# Nanobody mutations against a family 25 carbohydrate-binding module

The target is the carbohydrate binding module family 25 domain-containing protein from Thermoanaerobacterales.

Target sequence: MYNLHPGFTISPVPSKVGEKCKIRYHGLLATSGADQVWLRTGYGTGPWQNIYDYRMNKVGPNEWEQTVEITREGQFNFCFKDSANNWDNNNGLNWSYTIRR

Starting nanobody, numbered sequentially along the chain: QVQLVEYGGGSVQAGGYLRLSCVASGSTFSNYSMGWYRQAPGKERELVASIFIDGRTYYADSVKGRFTISRDNAKNTVYLQMNSLKPEDTAVYYCAAQDSGPPNGYYWGQGTQVTVSS

In silico complex, binder last:
Amino acid sequence: MYNLHPGFTISPVPSKVGEKCKIRYHGLLATSGADQVWLRTGYGTGPWQNIYDYRMNKVGPNEWEQTVEITREGQFNFCFKDSANNWDNNNGLNWSYTIRR
Amino acid sequence: QVQLVEYGGGSVQAGGYLRLSCVASGSTFSNYSMGWYRQAPGKERELVASIFIDGRTYYADSVKGRFTISRDNAKNTVYLQMNSLKPEDTAVYYCAAQDSGPPNGYYWGQGTQVTVSS
């Protein structure tokens, strides 16, 4: 919300269970010199369910990439962390997409 | 929970300087990434500078070389030294804290006004 330029792209935009979405990250953690970035995903509008941390692959100097499969309908959520426990989570709001069956 | 209070805002002429401070209470300060954001009228809030748990820093291009973020974990305080101020730096400046725990731990202060006149 308070980030004018989110530091990632996602393709395709998640909308249905079963989709595989590629996330490329070049945001705050990458530009500040993180040596490893993880993508955290979860589901739901309350406490996140099915939380998983994907180790991202470095594909350029400030570019990290991972593909995730969408496994539940409802709200798909994600954010990023580095090995020092810093988070890039959209100022606590995270990023979300609505998923249909 | 952490509570954040900003100090040090005010009015200065272009070319001047200010030092902002943000005092945190209610939790272990050293476990938080800290940041300064600013919001000018009619604009979205933007990140100005961050200082991470491990001491790494980030600066927006518009302030790089002029602003310095620092922290004093013993005093639960983060600072923003703002030098060579320009009218474009006029905004409300907000302190923010990011909990090391995901994904809901982001806290804001109430903000302090900085006004830079030509």
């Amino acid at each position: 919300m308070y980030n004018l330029h989110p530091g990632f792209t996602i393709s395709p935009v998640p909308s249905k269970v079963g989709e595989k979405c590629k996330i490329r990250y070049h945001g705050l953690l990458a530009t500040s010199g993180a040596d490893q970035v993880w993508l955290r995903t979860g589901y739901g509008t309350g406490p996140w369910q099915n939380i998983y941390d994907y180790r991202m692959n470095k594909v350029g100097p400030n570019e990290w990439e991972q593909t995730v499969e969408i496994t539940r309908e409802g709200q798909f959520n994600f954010c990023f962390k580095d090995s020092a426990n810093n988070w890039d989570n959209n100022n606590g709001l995270n990023w979300s997409y609505t998923i249909r069956r | 929970q952490v509570q954040l209070v900003e100090y040090g805002g005010g009015s200065v002429q272009a070319g001047g300087y200010l030092r902002l401070s943000c005092v945190a209470s209610g939790s272990t300060f050293s476990n938080y990434s800290m940041g300064w954001y600013r919001q000018a009228p009619g604009k979205e809030r933007e990140l100005v500078a961050s200082i991470f748990i491990d001491g790494r820093t980030y600066y927006a291009d518009s302030v790089k070389g002029r602003f310095t973020i620092s922290r004093d974990n013993a005093k639960n305080t983060v600072y923003l030294q703002m030098n060579s101020l320009k009218p474009e730096d006029t905004a409300v400046y907000y302190c923010a804290a990011q909990d090391s725990g995901p994904p809901n731990g982001y806290y804001w202060g109430q903000g302090t006004q900085v006004t830079v006149s030509s």

All structures and binding effects here are computed, not measured.

## Step 1: F52->R, R56->Y, P103->R

Two CDR2 mutations and one in CDR3 together lower predicted affinity. Neither the starting nanobody nor this variant docks convincingly, so contacts offer no explanation. The starting design remains the current lead.

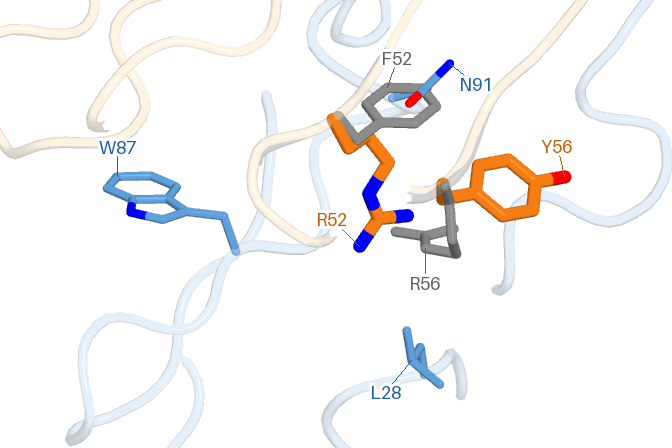
R56->Y and F52->R near target L28, W87 and N91, with the old binder overlaid on the new pose; old side chains are gray, new ones orange and target residues blue. In every panel, a dashed line is a polar contact in that particular model; the text counts only contacts that most of the models share.

## Step 2: S100->T

This CDR3 mutation is predicted to weaken binding. Threonine keeps the hydroxyl and adds a methyl group, but the binder's placement stays uncertain, and the mutation is dropped.

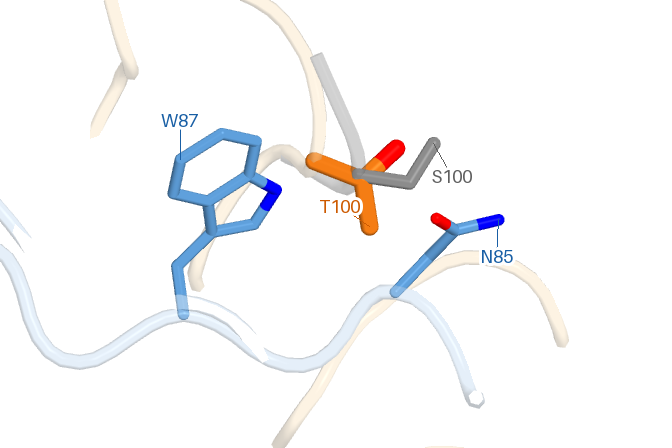
S100->T with target N85 and W87.

## Step 3: F52->E, T57->P, D99->L

This combination across CDR2 and CDR3 comes out behind in the prediction. There is still no reliable pose to interpret, and the current lead is unchanged.

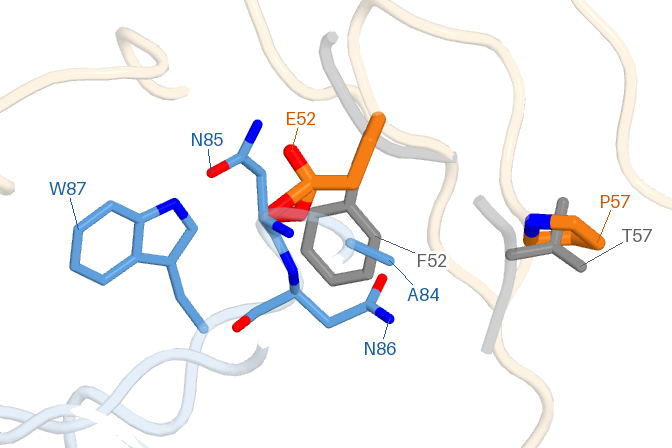
F52->E and T57->P near target A84, N85, N86 and W87, with the old binder overlaid on the new pose.

## Step 4: Y106->F

Predicted affinity increases greatly with this CDR3 mutation. A credible pose appears, with the F106 ring against target N91. Only a hydroxyl has been removed, which suggests that the site suits a plain ring, perhaps because the hydroxyl is awkward to fit or costly to bury. This variant becomes the current lead.

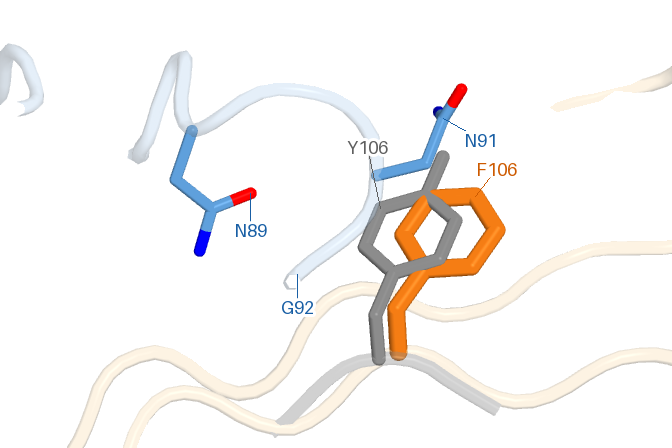
Y106->F with target N89, N91 and G92.

## Step 5: D54->F, F106->L

The pair is predicted to destabilize the complex severely. In the current lead, D54 of CDR2 rests against target A84, and F106 against target N91. The variant has no dependable pose. Added bulk at 54 or the missing ring at 106 could be responsible, and both mutations are discarded.

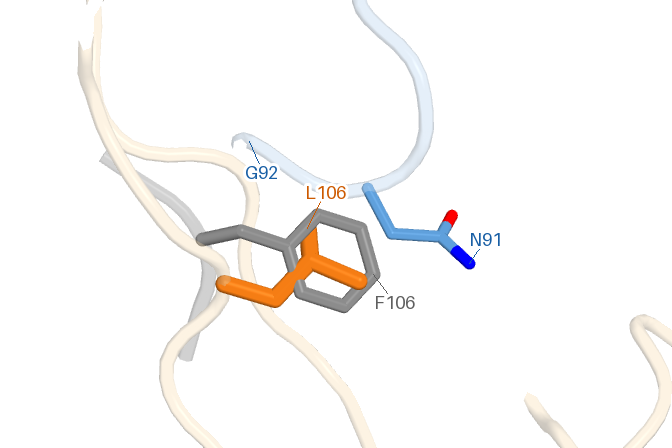
F106->L with target N91 and G92.

## Step 6: P102->R

Predicted affinity is lower with arginine at this CDR3 position. Neither side chain holds a consistent target contact. Elsewhere, binder S33 gains a hydrogen bond to target N86, and binder Y37 and F52 meet target N91 and L29, while binder I53 leaves N86. These shifts do not clearly explain the decline, and proline stays.

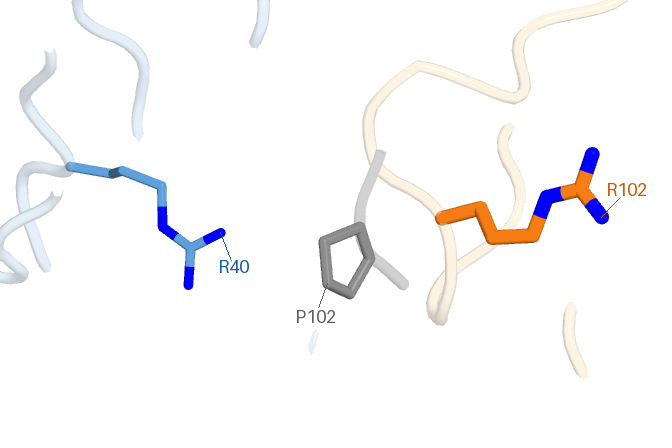
P102->R with target R40.

## Step 7: S33->D, F52->L, T57->I

These CDR1 and CDR2 mutations are predicted to weaken binding sharply. Before, F52 lies against target S32 and N86, while binder S33 grazes N86 and T57 grazes target S32. Afterward, the binder cannot be placed reliably. Losing the ring or introducing a charge could each disturb this patch. None is kept.

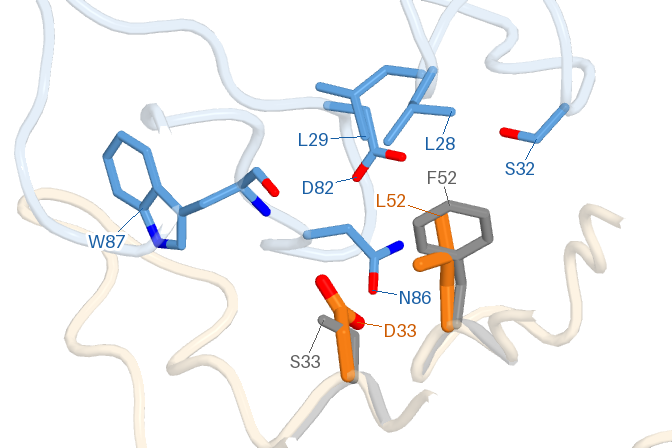
F52->L and S33->D near target L28, L29, S32, D82, N86 and W87, with the variant overlaid on the earlier pose.

## Step 8: F52->L, D99->P, F106->L

This variant falls far behind in the prediction. It replaces the rings facing target S32, N86 and N91, and puts proline where D99 skims target W87. The pose becomes uncertain. Leucine is hydrophobic but lacks a flat face, a plausible cost that cannot be separated from the proline's effect. The current lead stands.

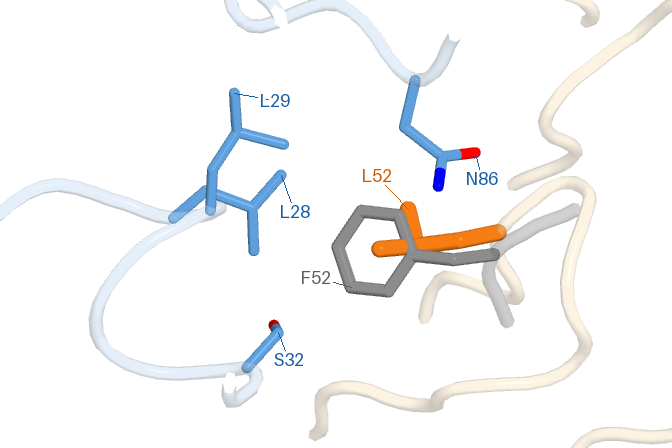
F52->L with target L28, L29, S32 and N86.

## Step 9: D54->G, T57->N, P103->T

Together these are predicted to stabilize the complex. G54 gives up the aspartate's contact with target A84, N57 still only brushes target S32, and neither residue at 103 holds a steady contact. Binder N104 gains a backbone hydrogen bond to target N89, while binder I53 leaves target N86. The loops may be settling differently, though no single mutation can take the credit. All three enter the current lead.

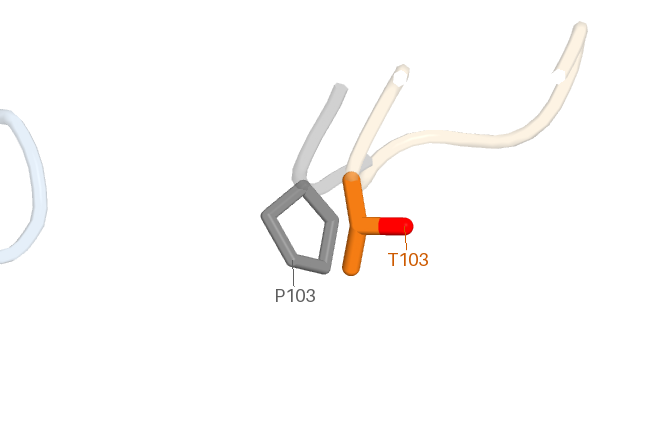
P103->T, with no target residue close enough to be shown.

## Step 10: F106->W

Predicted affinity decreases steeply. Tryptophan still meets target N91, but framework W108 loses its own contact there. New contacts, including a hydrogen bond from binder Q98 to target N89, do not compensate. As with tyrosine, a side chain larger than phenylalanine seems to fit poorly, so F106 stays.

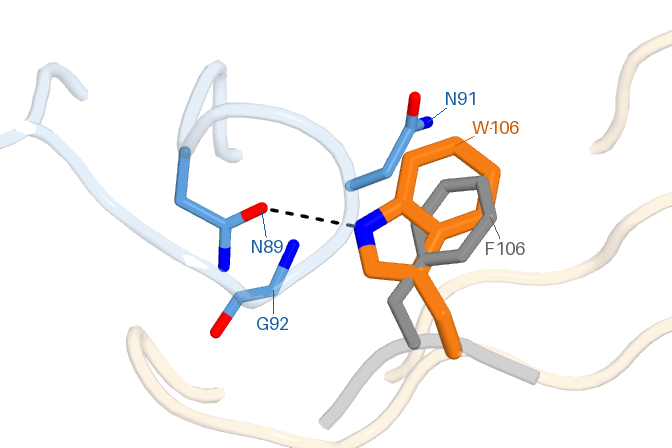
F106->W with target N89, N91 and G92.

## Step 11: S50->D, Q98->L, N104->F

Predicted affinity is much lower for this set. In CDR2, position 50 stays at the edge of target L28. In CDR3, L98 keeps contact with target W87 and adds N89. F104 also stays against W87 but loses the backbone hydrogen bond to N89, and binder S100 loses its own to W87. Hydrophobic contact appears a poor substitute for these bonds, and the set is rejected.

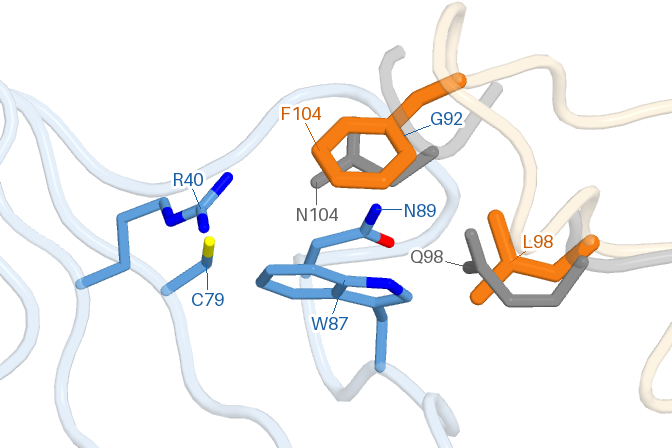
N104->F and Q98->L with target R40, C79, W87, N89 and G92.

## Step 12: Q98->M

This mutation alone is predicted to weaken binding greatly. Glutamine rests against target W87, whereas methionine only skims W87 and N89. Binder S100 again loses its backbone bond to W87, and binder F52 leaves target L28. A nonpolar residue at 98 may misalign the loop, so the mutation is dropped.

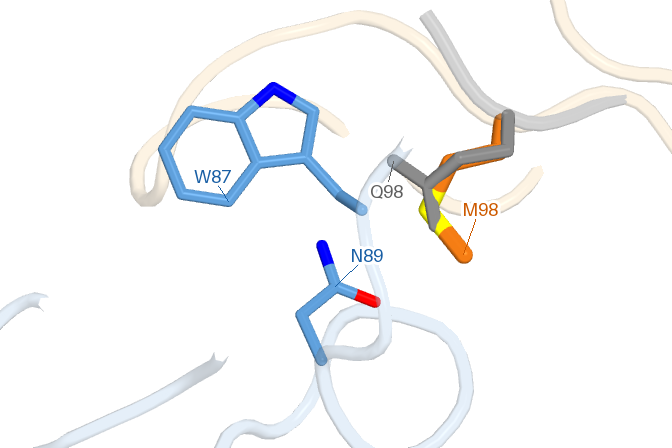
Q98->M with target W87 and N89.

## Step 13: Q98->N, P102->R

Predicted affinity increases with this pair. N98, one carbon shorter than glutamine, hydrogen bonds to target N89 and the backbone of W87. Position 102 trades a glancing contact with target R40 for equally light ones with W87 and N89. Binder D99 gains a backbone bond to W87, and binder T103 and I53 reach target W48 and A84, although binder N104 lets go of W87 and N89.

The shorter amide plausibly fits these polar partners better. P102->R alone fell behind in an earlier background, but Q98->N is never tried alone, so the gain belongs to the pair. Both join the current lead.

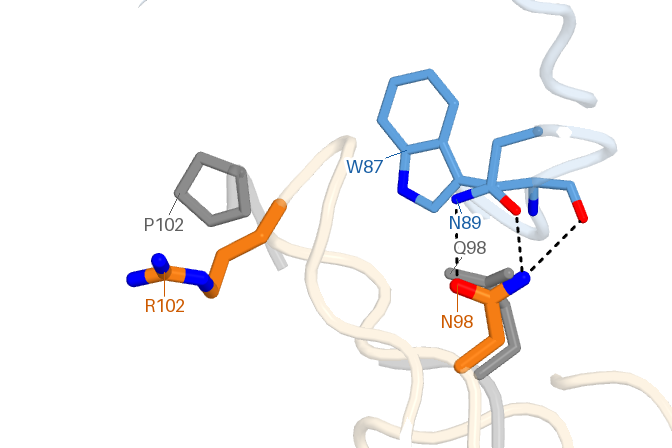
Q98->N and P102->R with target W87 and N89.

## Step 14: S100->P

Proline here is predicted to destabilize the complex. It keeps serine's contact with target N85 and the backbone hydrogen bond to W87, and binder I53 regains target N86. The contacts leave the decline unexplained, and serine stays.

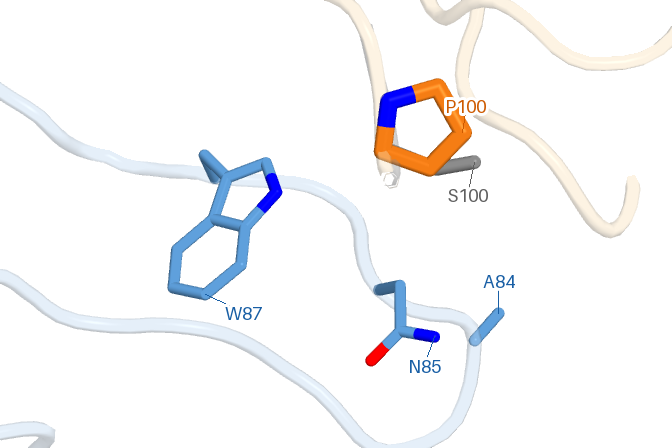
S100->P with target A84, N85 and W87.

## Step 15: D99->P, R102->M

The prediction puts this variant far behind. M102, like arginine, only brushes target W87 and N89. Both 99 and 100 lose their backbone bonds to W87, and binder T103 and I53 leave target C79 and A84. Proline lacks a backbone NH and restricts the chain, making it the likelier cause, though it is not isolated. Neither mutation is kept.

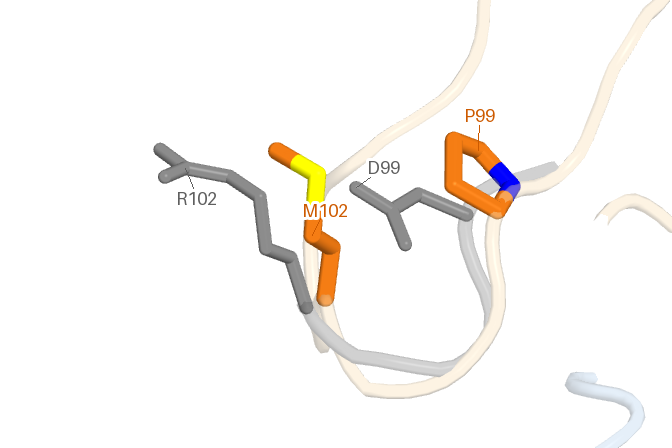
R102->M and D99->P, with no target residue close enough to be shown.

## Step 16: R56->Y, F106->W

Predicted affinity drops sharply. In CDR2, R56 forms a salt bridge with target D82, hydrogen bonds to the side chain and backbone of S32, and lies along G33 and A34. Neutral tyrosine touches S32 and A34 and hydrogen bonds to D82, but loses the salt bridge and the bonds to S32. W106 keeps target N91 but loses G92. Since F106->W was already costly alone, the share due to R56->Y is unknown. Both are discarded.

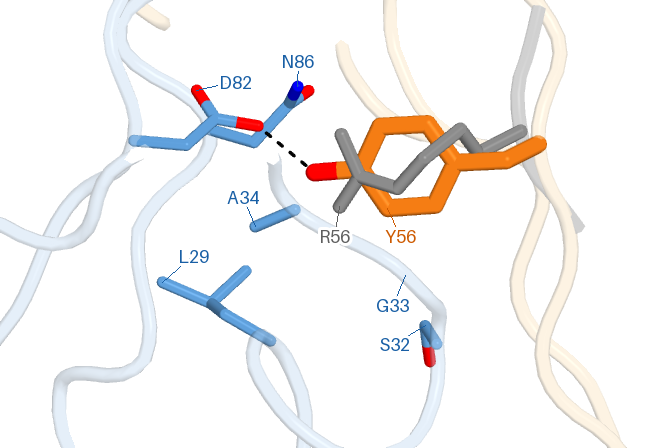
R56->Y with target L29, S32, G33, A34, D82 and N86.

## Step 17: S33->E, Y58->I, T103->M

These mutations, one per CDR, are predicted to weaken binding. E33 grazes target W87 as well as N86, and I58 keeps target L28 while adding S32. M103 retains threonine's contacts with target W48, C79 and W87 and adds R40, but keeps its backbone bond only to N89, losing N94. That loss may outweigh the wider contact, and the current lead stands.

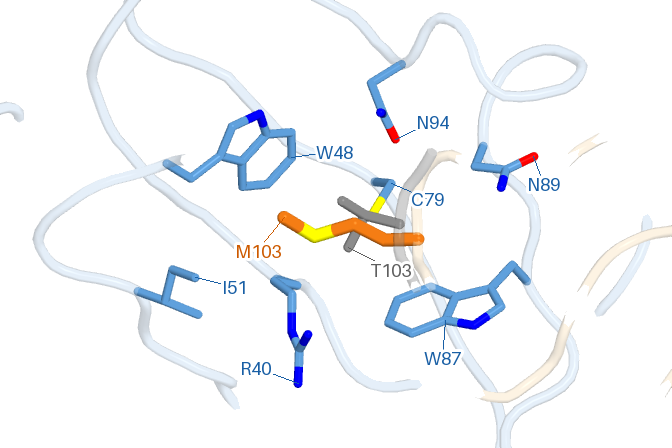
T103->M with target R40, W48, I51, C79, W87, N89 and N94.

## The resulting design

The best design comes from step 13 and carries D54->G, T57->N, Q98->N, P102->R, P103->T and Y106->F. Its predicted affinity is far higher than that of the start, and its modelled interface is well defined.

Final sequence: QVQLVEYGGGSVQAGGYLRLSCVASGSTFSNYSMGWYRQAPGKERELVASIFIGGRNYYADSVKGRFTISRDNAKNTVYLQMNSLKPEDTAVYYCAANDSGRTNGFYWGQGTQVTVSS

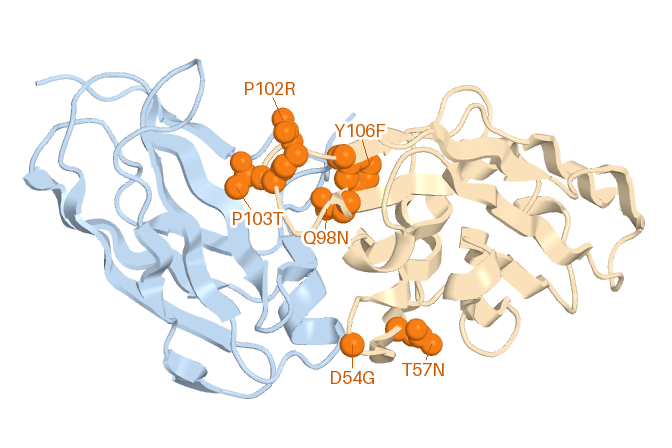
The final complex, with the target pale blue, the binder pale orange and side chains that differ from the start as orange spheres.

## What the predictions favor

In CDR3, the predictions favor hydrogen bonding along target W87, N89 and N94. That means a short amide at 98, the backbones of D99 and S100 against W87, and threonine at 103, nestled against target W48, C79 and W87. Position 106 favors phenylalanine against target N91 and G92, with framework Y37 and W108 also engaging N91.

In CDR2, the favored design keeps an aromatic F52 against target L28, S32 and N86, and a positive R56 reaching target D82 and S32. Binder Y58 and framework L47 also cover L28. These residues are never mutated alone, so the evidence for them is less direct.

The predictions argue against tyrosine or tryptophan at 106, nonpolar residues at 98, and proline at 100 and probably 99. Here, extra contact tends to fare poorly when it costs backbone hydrogen bonds.